Interviewer: The target is cytokinin riboside 5'-monophosphate phosphoribohydrolase from Methanobacteriaceae.

Target sequence: MKICLYGAGSKNIAEKYKKEAYELGKEIAKRNHQLVYGGGDTGIMGATSRGVIDNGGKVLGIAPEWMTDYEGLCKDCSRFIHTKTMDDRKTLFLKHSDAFIVAPGGIGTLDEFFEILTLRRLERHDKKIVIFNSHGFYNHLLSMMDFLFNEKVLVDNIYDMFHVANSIDEVFKYLED

Starting minibinder: MKSAEYFRLEREWYEVYYQLMDTPGLSGAERDRLDARQSELDRQMDAALERNAREEAARRARQ

Designer: Every structure and outcome here is a prediction, and none rests on a binding measurement.

Interviewer: What does the binder mutation W13->I do?

Designer: It comes out far behind in the prediction. W13, on the binder's first helix, rests against the target's I81, and with isoleucine there is no reliable binding pose. The smaller side chain probably cannot cover the hydrophobic surface that the broad tryptophan ring does.

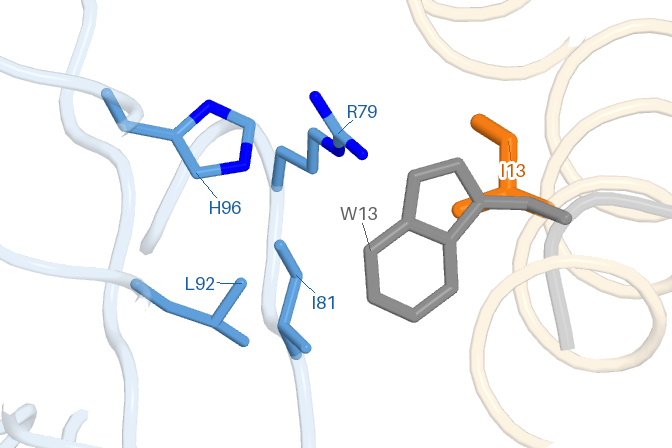
W13->I near target R79, I81, L92 and H96, with the old side chain in gray, the new one in orange and target residues in blue. Dashes in these pictures mark polar contacts in a single prediction; only those that persist from model to model count as bonds in the text.

Interviewer: How does K2->Y fare?

Designer: Predicted affinity decreases. The binder's K2 sits in a loop and only grazes target S78, yet the tyrosine candidate has no dependable placement. So faint a contact doesn't explain the loss.

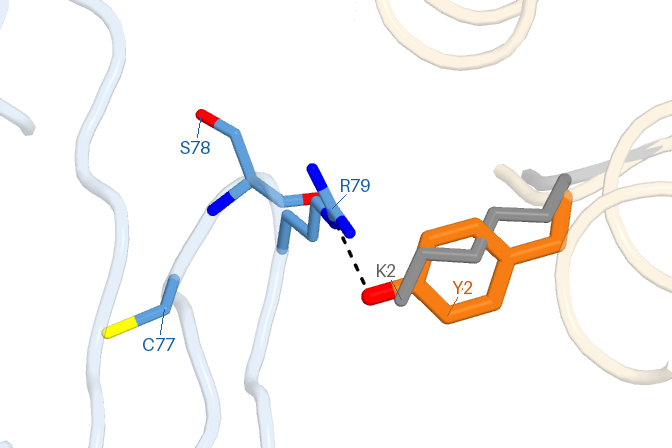
K2->Y with target C77, S78 and R79.

Interviewer: What about D22->Y, on the first helix?

Designer: The calculation strongly favors it, and it becomes the working design. The aspartate forms a salt bridge with target K84, whereas tyrosine lies against that lysine and hydrogen-bonds to target D88. Offering both a ring surface and a hydrogen-bond donor may be its advantage. Elsewhere, binder M21 gains contact with target T91, and binder D35 pairs with target K95. Binder D42 loses its packing against target H96, and binder D46 its salt bridge to target K2.

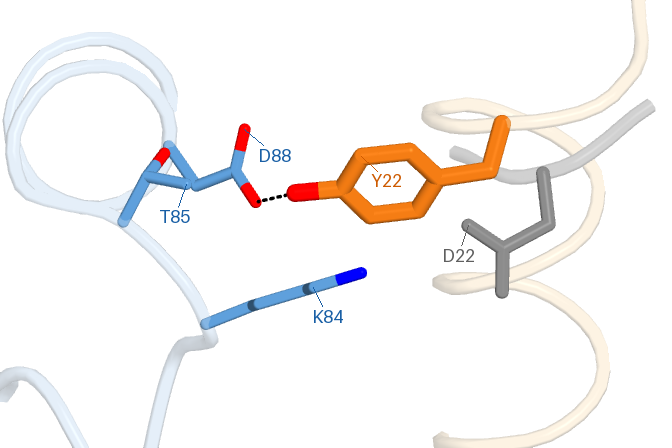
D22->Y beside target K84, T85 and D88.

Interviewer: And S39->Q, on the second helix?

Designer: It is predicted to be harmless, with no real gain, so serine stays. Serine only brushes target K95, and glutamine finds no lasting partner. Little seems to depend on this contact in the working design.

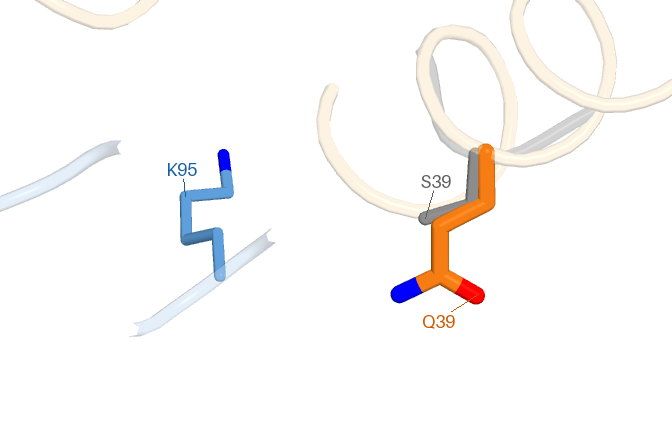
S39->Q near target K95.

Interviewer: What happens with D35->V?

Designer: Predicted affinity drops sharply. D35, also on the second helix, makes the salt bridge with target K95, and the valine candidate cannot be placed with confidence. A short hydrocarbon offers nothing to lysine's positive charge, which suggests the pairing matters.

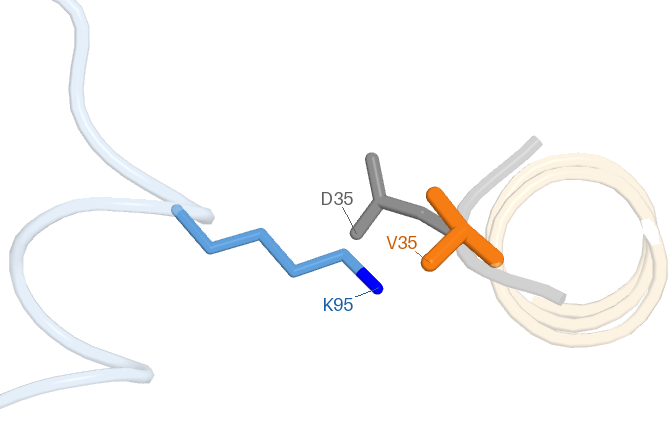
D35->V and target K95.

Interviewer: How does Y14->L + D42->K do?

Designer: It underperforms badly in silico, with no trustworthy pose. Y14 hydrogen-bonds to the backbone of target H82, which a leucine side chain cannot do. D42 pairs with target R79, where lysine would set like charges together. Either change could be responsible.

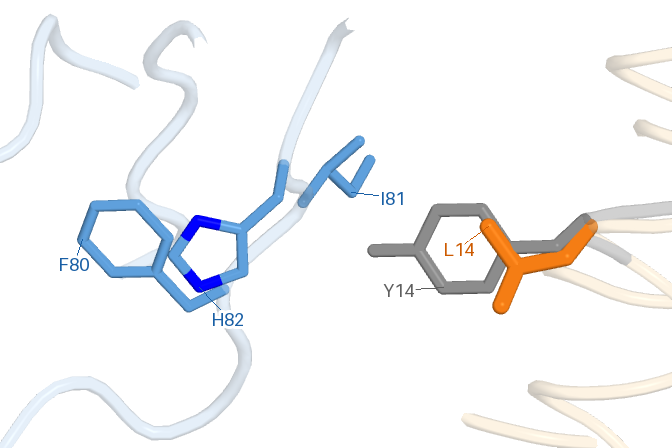
Y14->L, laid onto the earlier design's pose, with target F80, I81 and H82.

Interviewer: What does D35->Y give?

Designer: The calculation heavily disfavors it. The salt bridge to target K95 gives way to a glancing contact. Tyrosine, like valine, is uncharged, so both results point to a need for the negative charge here.

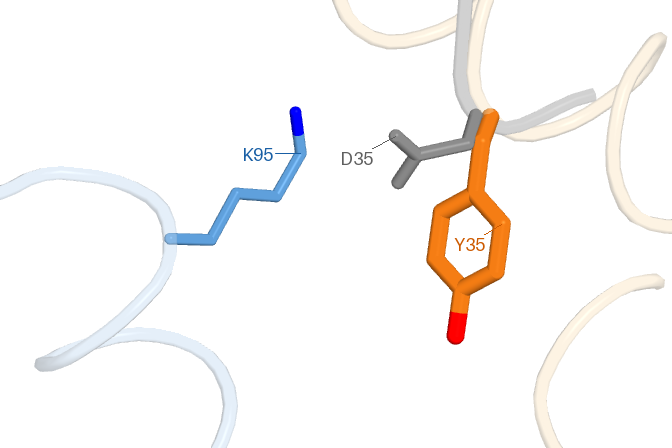
D35->Y next to target K95.

Interviewer: And S39->N + D42->L?

Designer: This candidate falls far behind in the prediction, and its position on the target is uncertain. S39 has only a marginal contact with target K95, while leucine removes the charge that pairs with target R79. That makes position 42 the likelier cause, though the two mutations aren't separated.

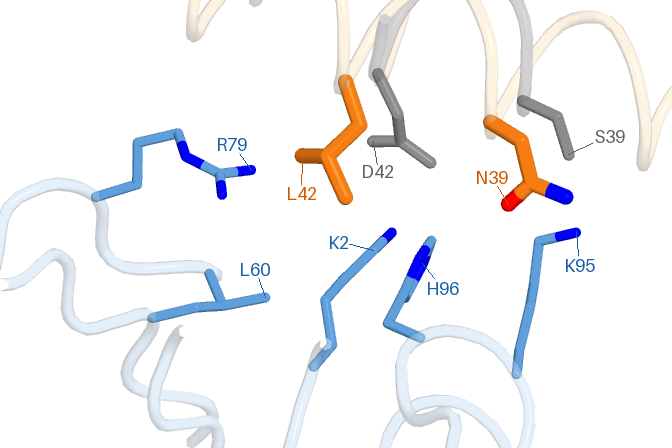
S39->N + D42->L among target K2, L60, R79, K95 and H96.

Interviewer: What is the effect of Y17->N?

Designer: It is predicted to be harmful. Y17, on the first helix, nestles against target T83, D88 and L92, and hydrogen-bonds to D88 and the backbone of target K84. Asparagine keeps just a faint touch on L92. Although it can form hydrogen bonds, it is probably too short to reach those partners or fill the space.

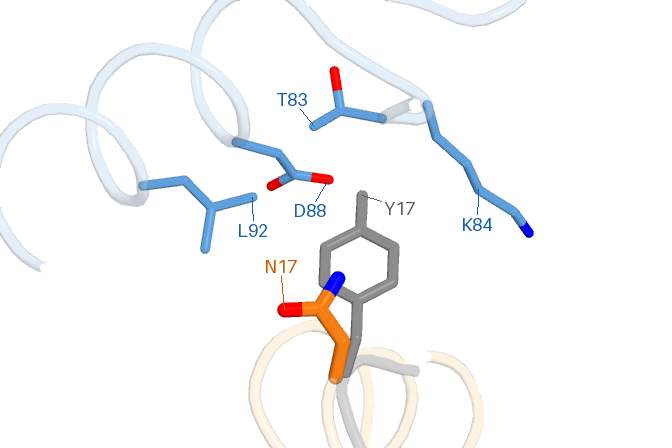
Y17->N with target T83, K84, D88 and L92.

Interviewer: How about D42->E + M45->I, both on the second helix?

Designer: The pair underperforms in silico. Glutamate keeps the salt bridge to target R79 and adds contact with target H96, while isoleucine lies against R79 as methionine does. The contacts don't account for the decline, and neither mutation can be singled out.

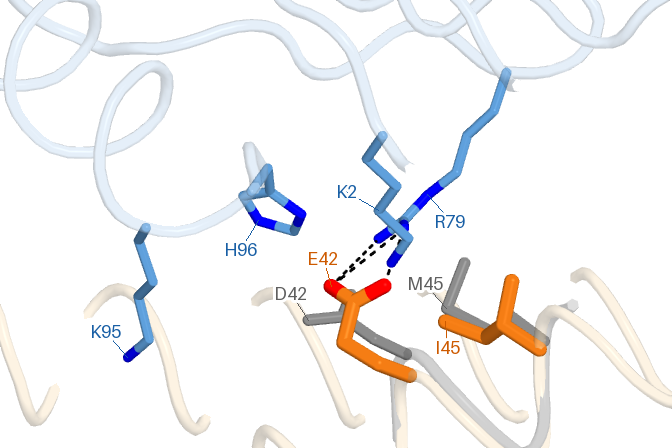
D42->E + M45->I near target K2, R79, K95 and H96.

Interviewer: What comes of E10->Q + L49->F?

Designer: A large decrease in predicted affinity, and no convincing pose. E10, on the first helix, skims target F80, and L49, on the second, skims target S78. Losing a charge or adding a bulky ring might matter, but such light contacts leave the cause unclear.

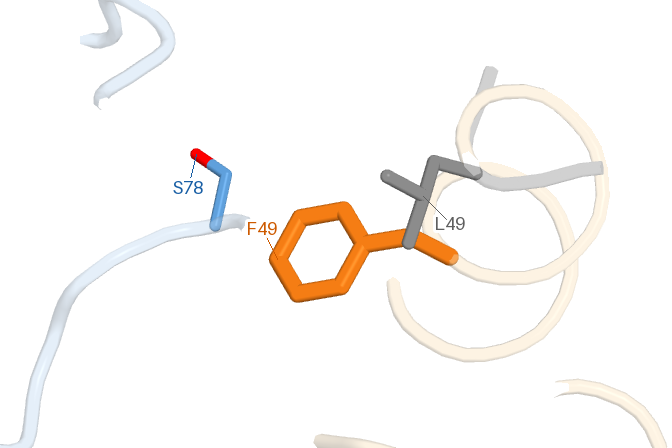
L49->F beside target S78.

Interviewer: And Y14->H + S39->Y?

Designer: They are predicted to be very harmful together, and the complex is no longer placed reliably. Histidine is shorter than tyrosine and may miss the backbone of target H82. A large ring at 39 might also crowd target K95, which serine just reaches. The effects can't be disentangled.

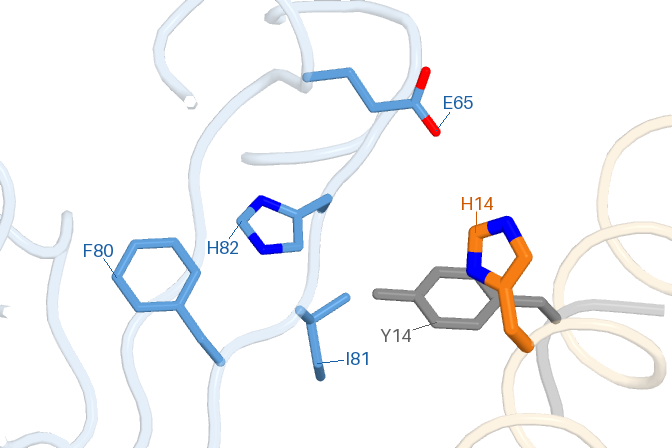
Y14->H with target E65, F80, I81 and H82.

Interviewer: How does M21->F + R31->Y compare?

Designer: It outperforms the working design in silico, and both mutations are carried forward. On the first helix, phenylalanine sits against target D88, T91 and L92, just as methionine does. Position 31, on the second helix, has no persistent target contact before or after. Binder D42 also regains its packing against target H96. The ring at 21 may fit more snugly, but neither mutation can take the credit alone.

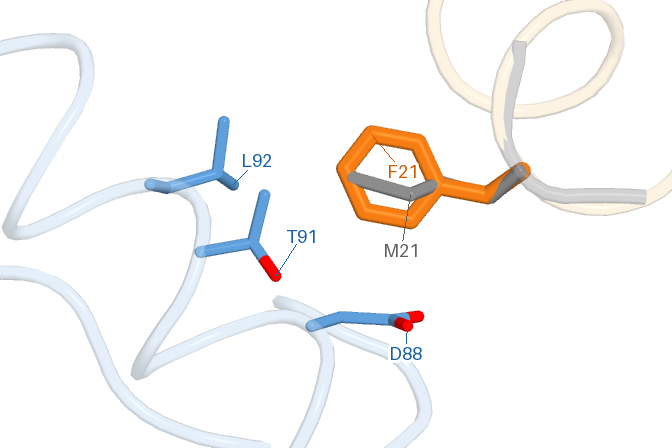
M21->F against target D88, T91 and L92.

Interviewer: What does L49->M change?

Designer: Predicted affinity is essentially unchanged, and leucine stays. It lightly touches target S78 and R79, while methionine grazes only S78, and binder E50 stops packing against target K58. This peripheral position seems to accept either similarly sized hydrophobic side chain.

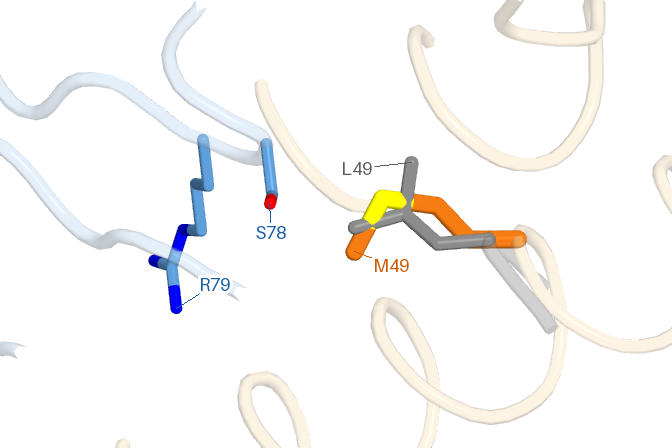
L49->M near target S78 and R79.

Interviewer: And F21->R?

Designer: It comes out level in the prediction, so the working design keeps phenylalanine. Arginine still lies along target D88 and T91, giving up target L92 but forming a salt bridge with D88. Binder Q38 also gains packing against target K95. The new interactions plausibly offset the lost hydrophobic contact.

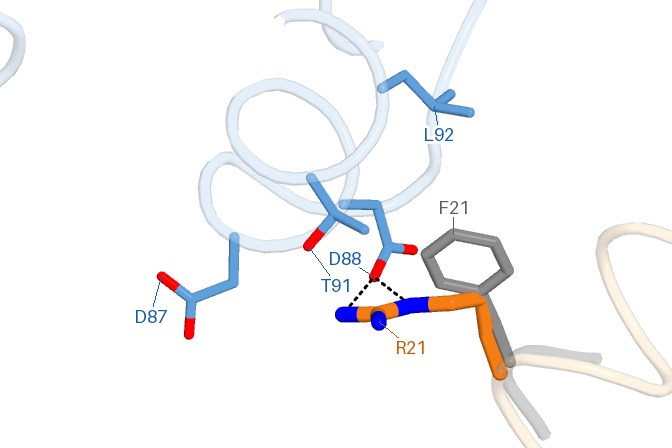
F21->R with target D87, D88, T91 and L92.

Interviewer: What about Y22->E + D35->V?

Designer: The calculation strongly disfavors it and settles on no reliable pose. Glutamate removes the ring that rests on target K84 and D88, and could repel D88 instead of donating a hydrogen bond. Valine removes the salt bridge to target K95. Since D35->V is already very damaging alone in an earlier design, this says little about glutamate at 22.

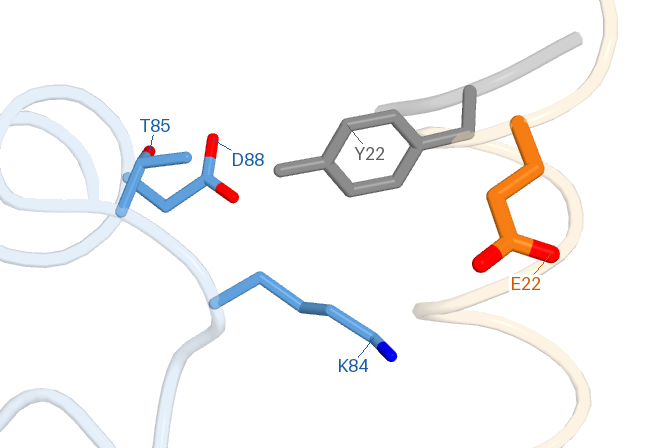
Y22->E beside target K84, T85 and D88.

Interviewer: How does Y6->F + D42->E fare?

Designer: Predicted affinity falls steeply. At position 6, on the first helix, either ring only brushes target R79. Glutamate keeps aspartate's salt bridge to R79 and its packing against target H96, and adds a hydrogen bond to H96. Those contacts don't explain the loss. Both candidates with E42 trail, hinting that its extra length fits poorly, but each carries a second mutation.

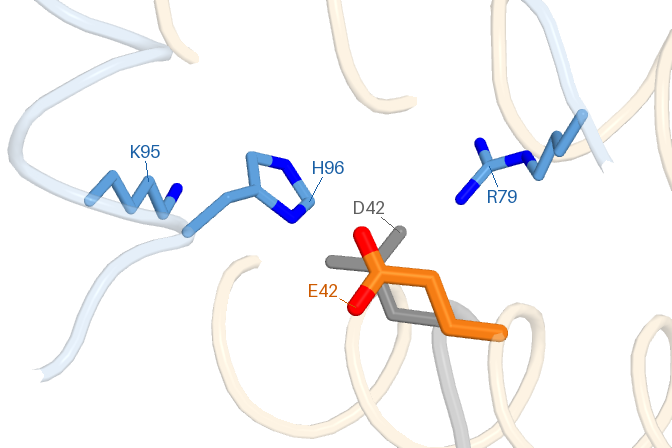
D42->E with target R79, K95 and H96.

Interviewer: What does Q38->M do, on the second helix?

Designer: It is predicted to be helpful and joins the working design. Glutamine hydrogen-bonds to target K95, whereas methionine packs against it, and binder S39 now makes a hydrogen bond to that lysine. Lysine has a long hydrocarbon stem beneath its charged tip, so methionine may suit the stem while D35 and S39 supply polar partners.

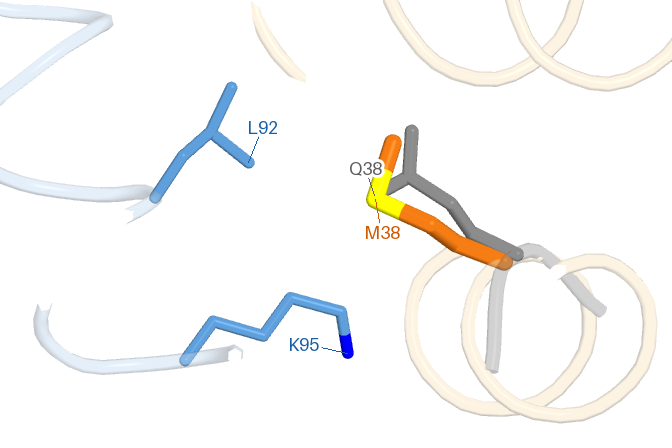
Q38->M near target L92 and K95.

Interviewer: And D42->T?

Designer: It comes out well behind in the prediction, by a large margin. Aspartate here forms a salt bridge with target R79 and both packs against and hydrogen-bonds to target H96. Threonine makes only glancing contacts with those residues and target K2. As a lone mutation, it gives the clearest evidence for aspartate at 42, probably reflecting both charge and shape.

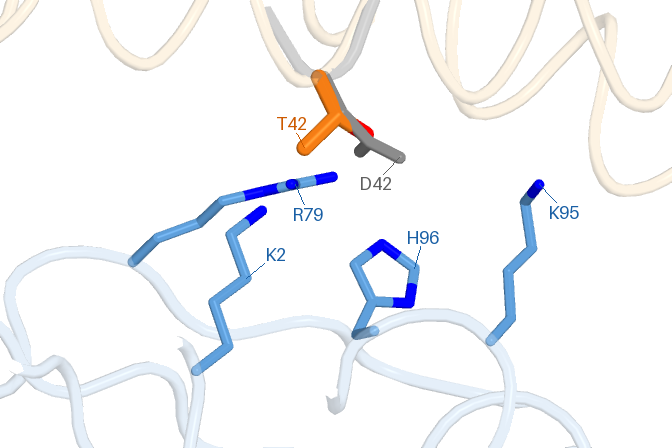
D42->T among target K2, R79, K95 and H96.

Interviewer: Which design is best overall?

Designer: The one carrying M21->F + D22->Y + R31->Y + Q38->M. It comes out far ahead of the starting design in the prediction, with a confidently modelled interface.

Its sequence is: MKSAEYFRLEREWYEVYYQLFYTPGLSGAEYDRLDARMSELDRQMDAALERNAREEAARRARQ

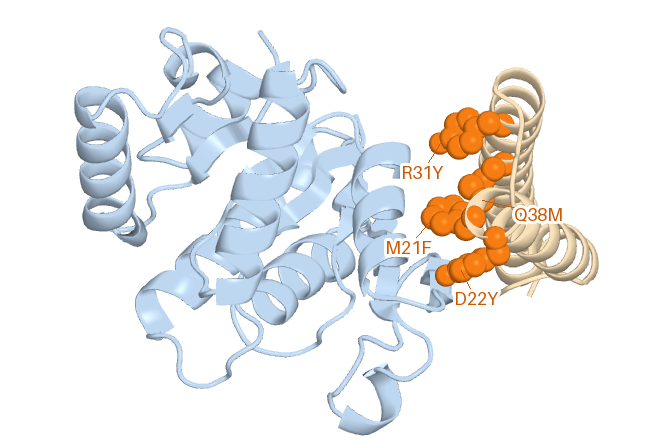
The whole final complex, with the target in pale blue, the binder in pale orange and the side chains that differ from the start as orange spheres.

Interviewer: What does this target want from a binder?

Designer: On the first helix, the predictions favor large aromatic side chains. W13 covers target I81 and L92, while Y17 and Y22 combine packing with hydrogen bonds to target D88. Y14 bonds to the backbone of target H82, though its importance is not isolated. Position 21, facing target D88, T91 and L92, takes phenylalanine or arginine about equally well.

On the second helix, they favor aspartates facing the target's positive charges: D35 for K95, and D42 for R79 and neighbouring H96. Methionine is preferred to glutamine at 38, against target K95, with S39 adding a hydrogen bond. Binder M45 rests on target R79, and binder E50 pairs with target K58.

The calculations argue against shrinking W13 or Y17 and against removing the charge at 35 or 42. Even glutamate at 42 is doubtful. Lightly contacting positions also call for care, since S39->Q and L49->M are predicted to be harmless, but binder K2->Y is disfavored.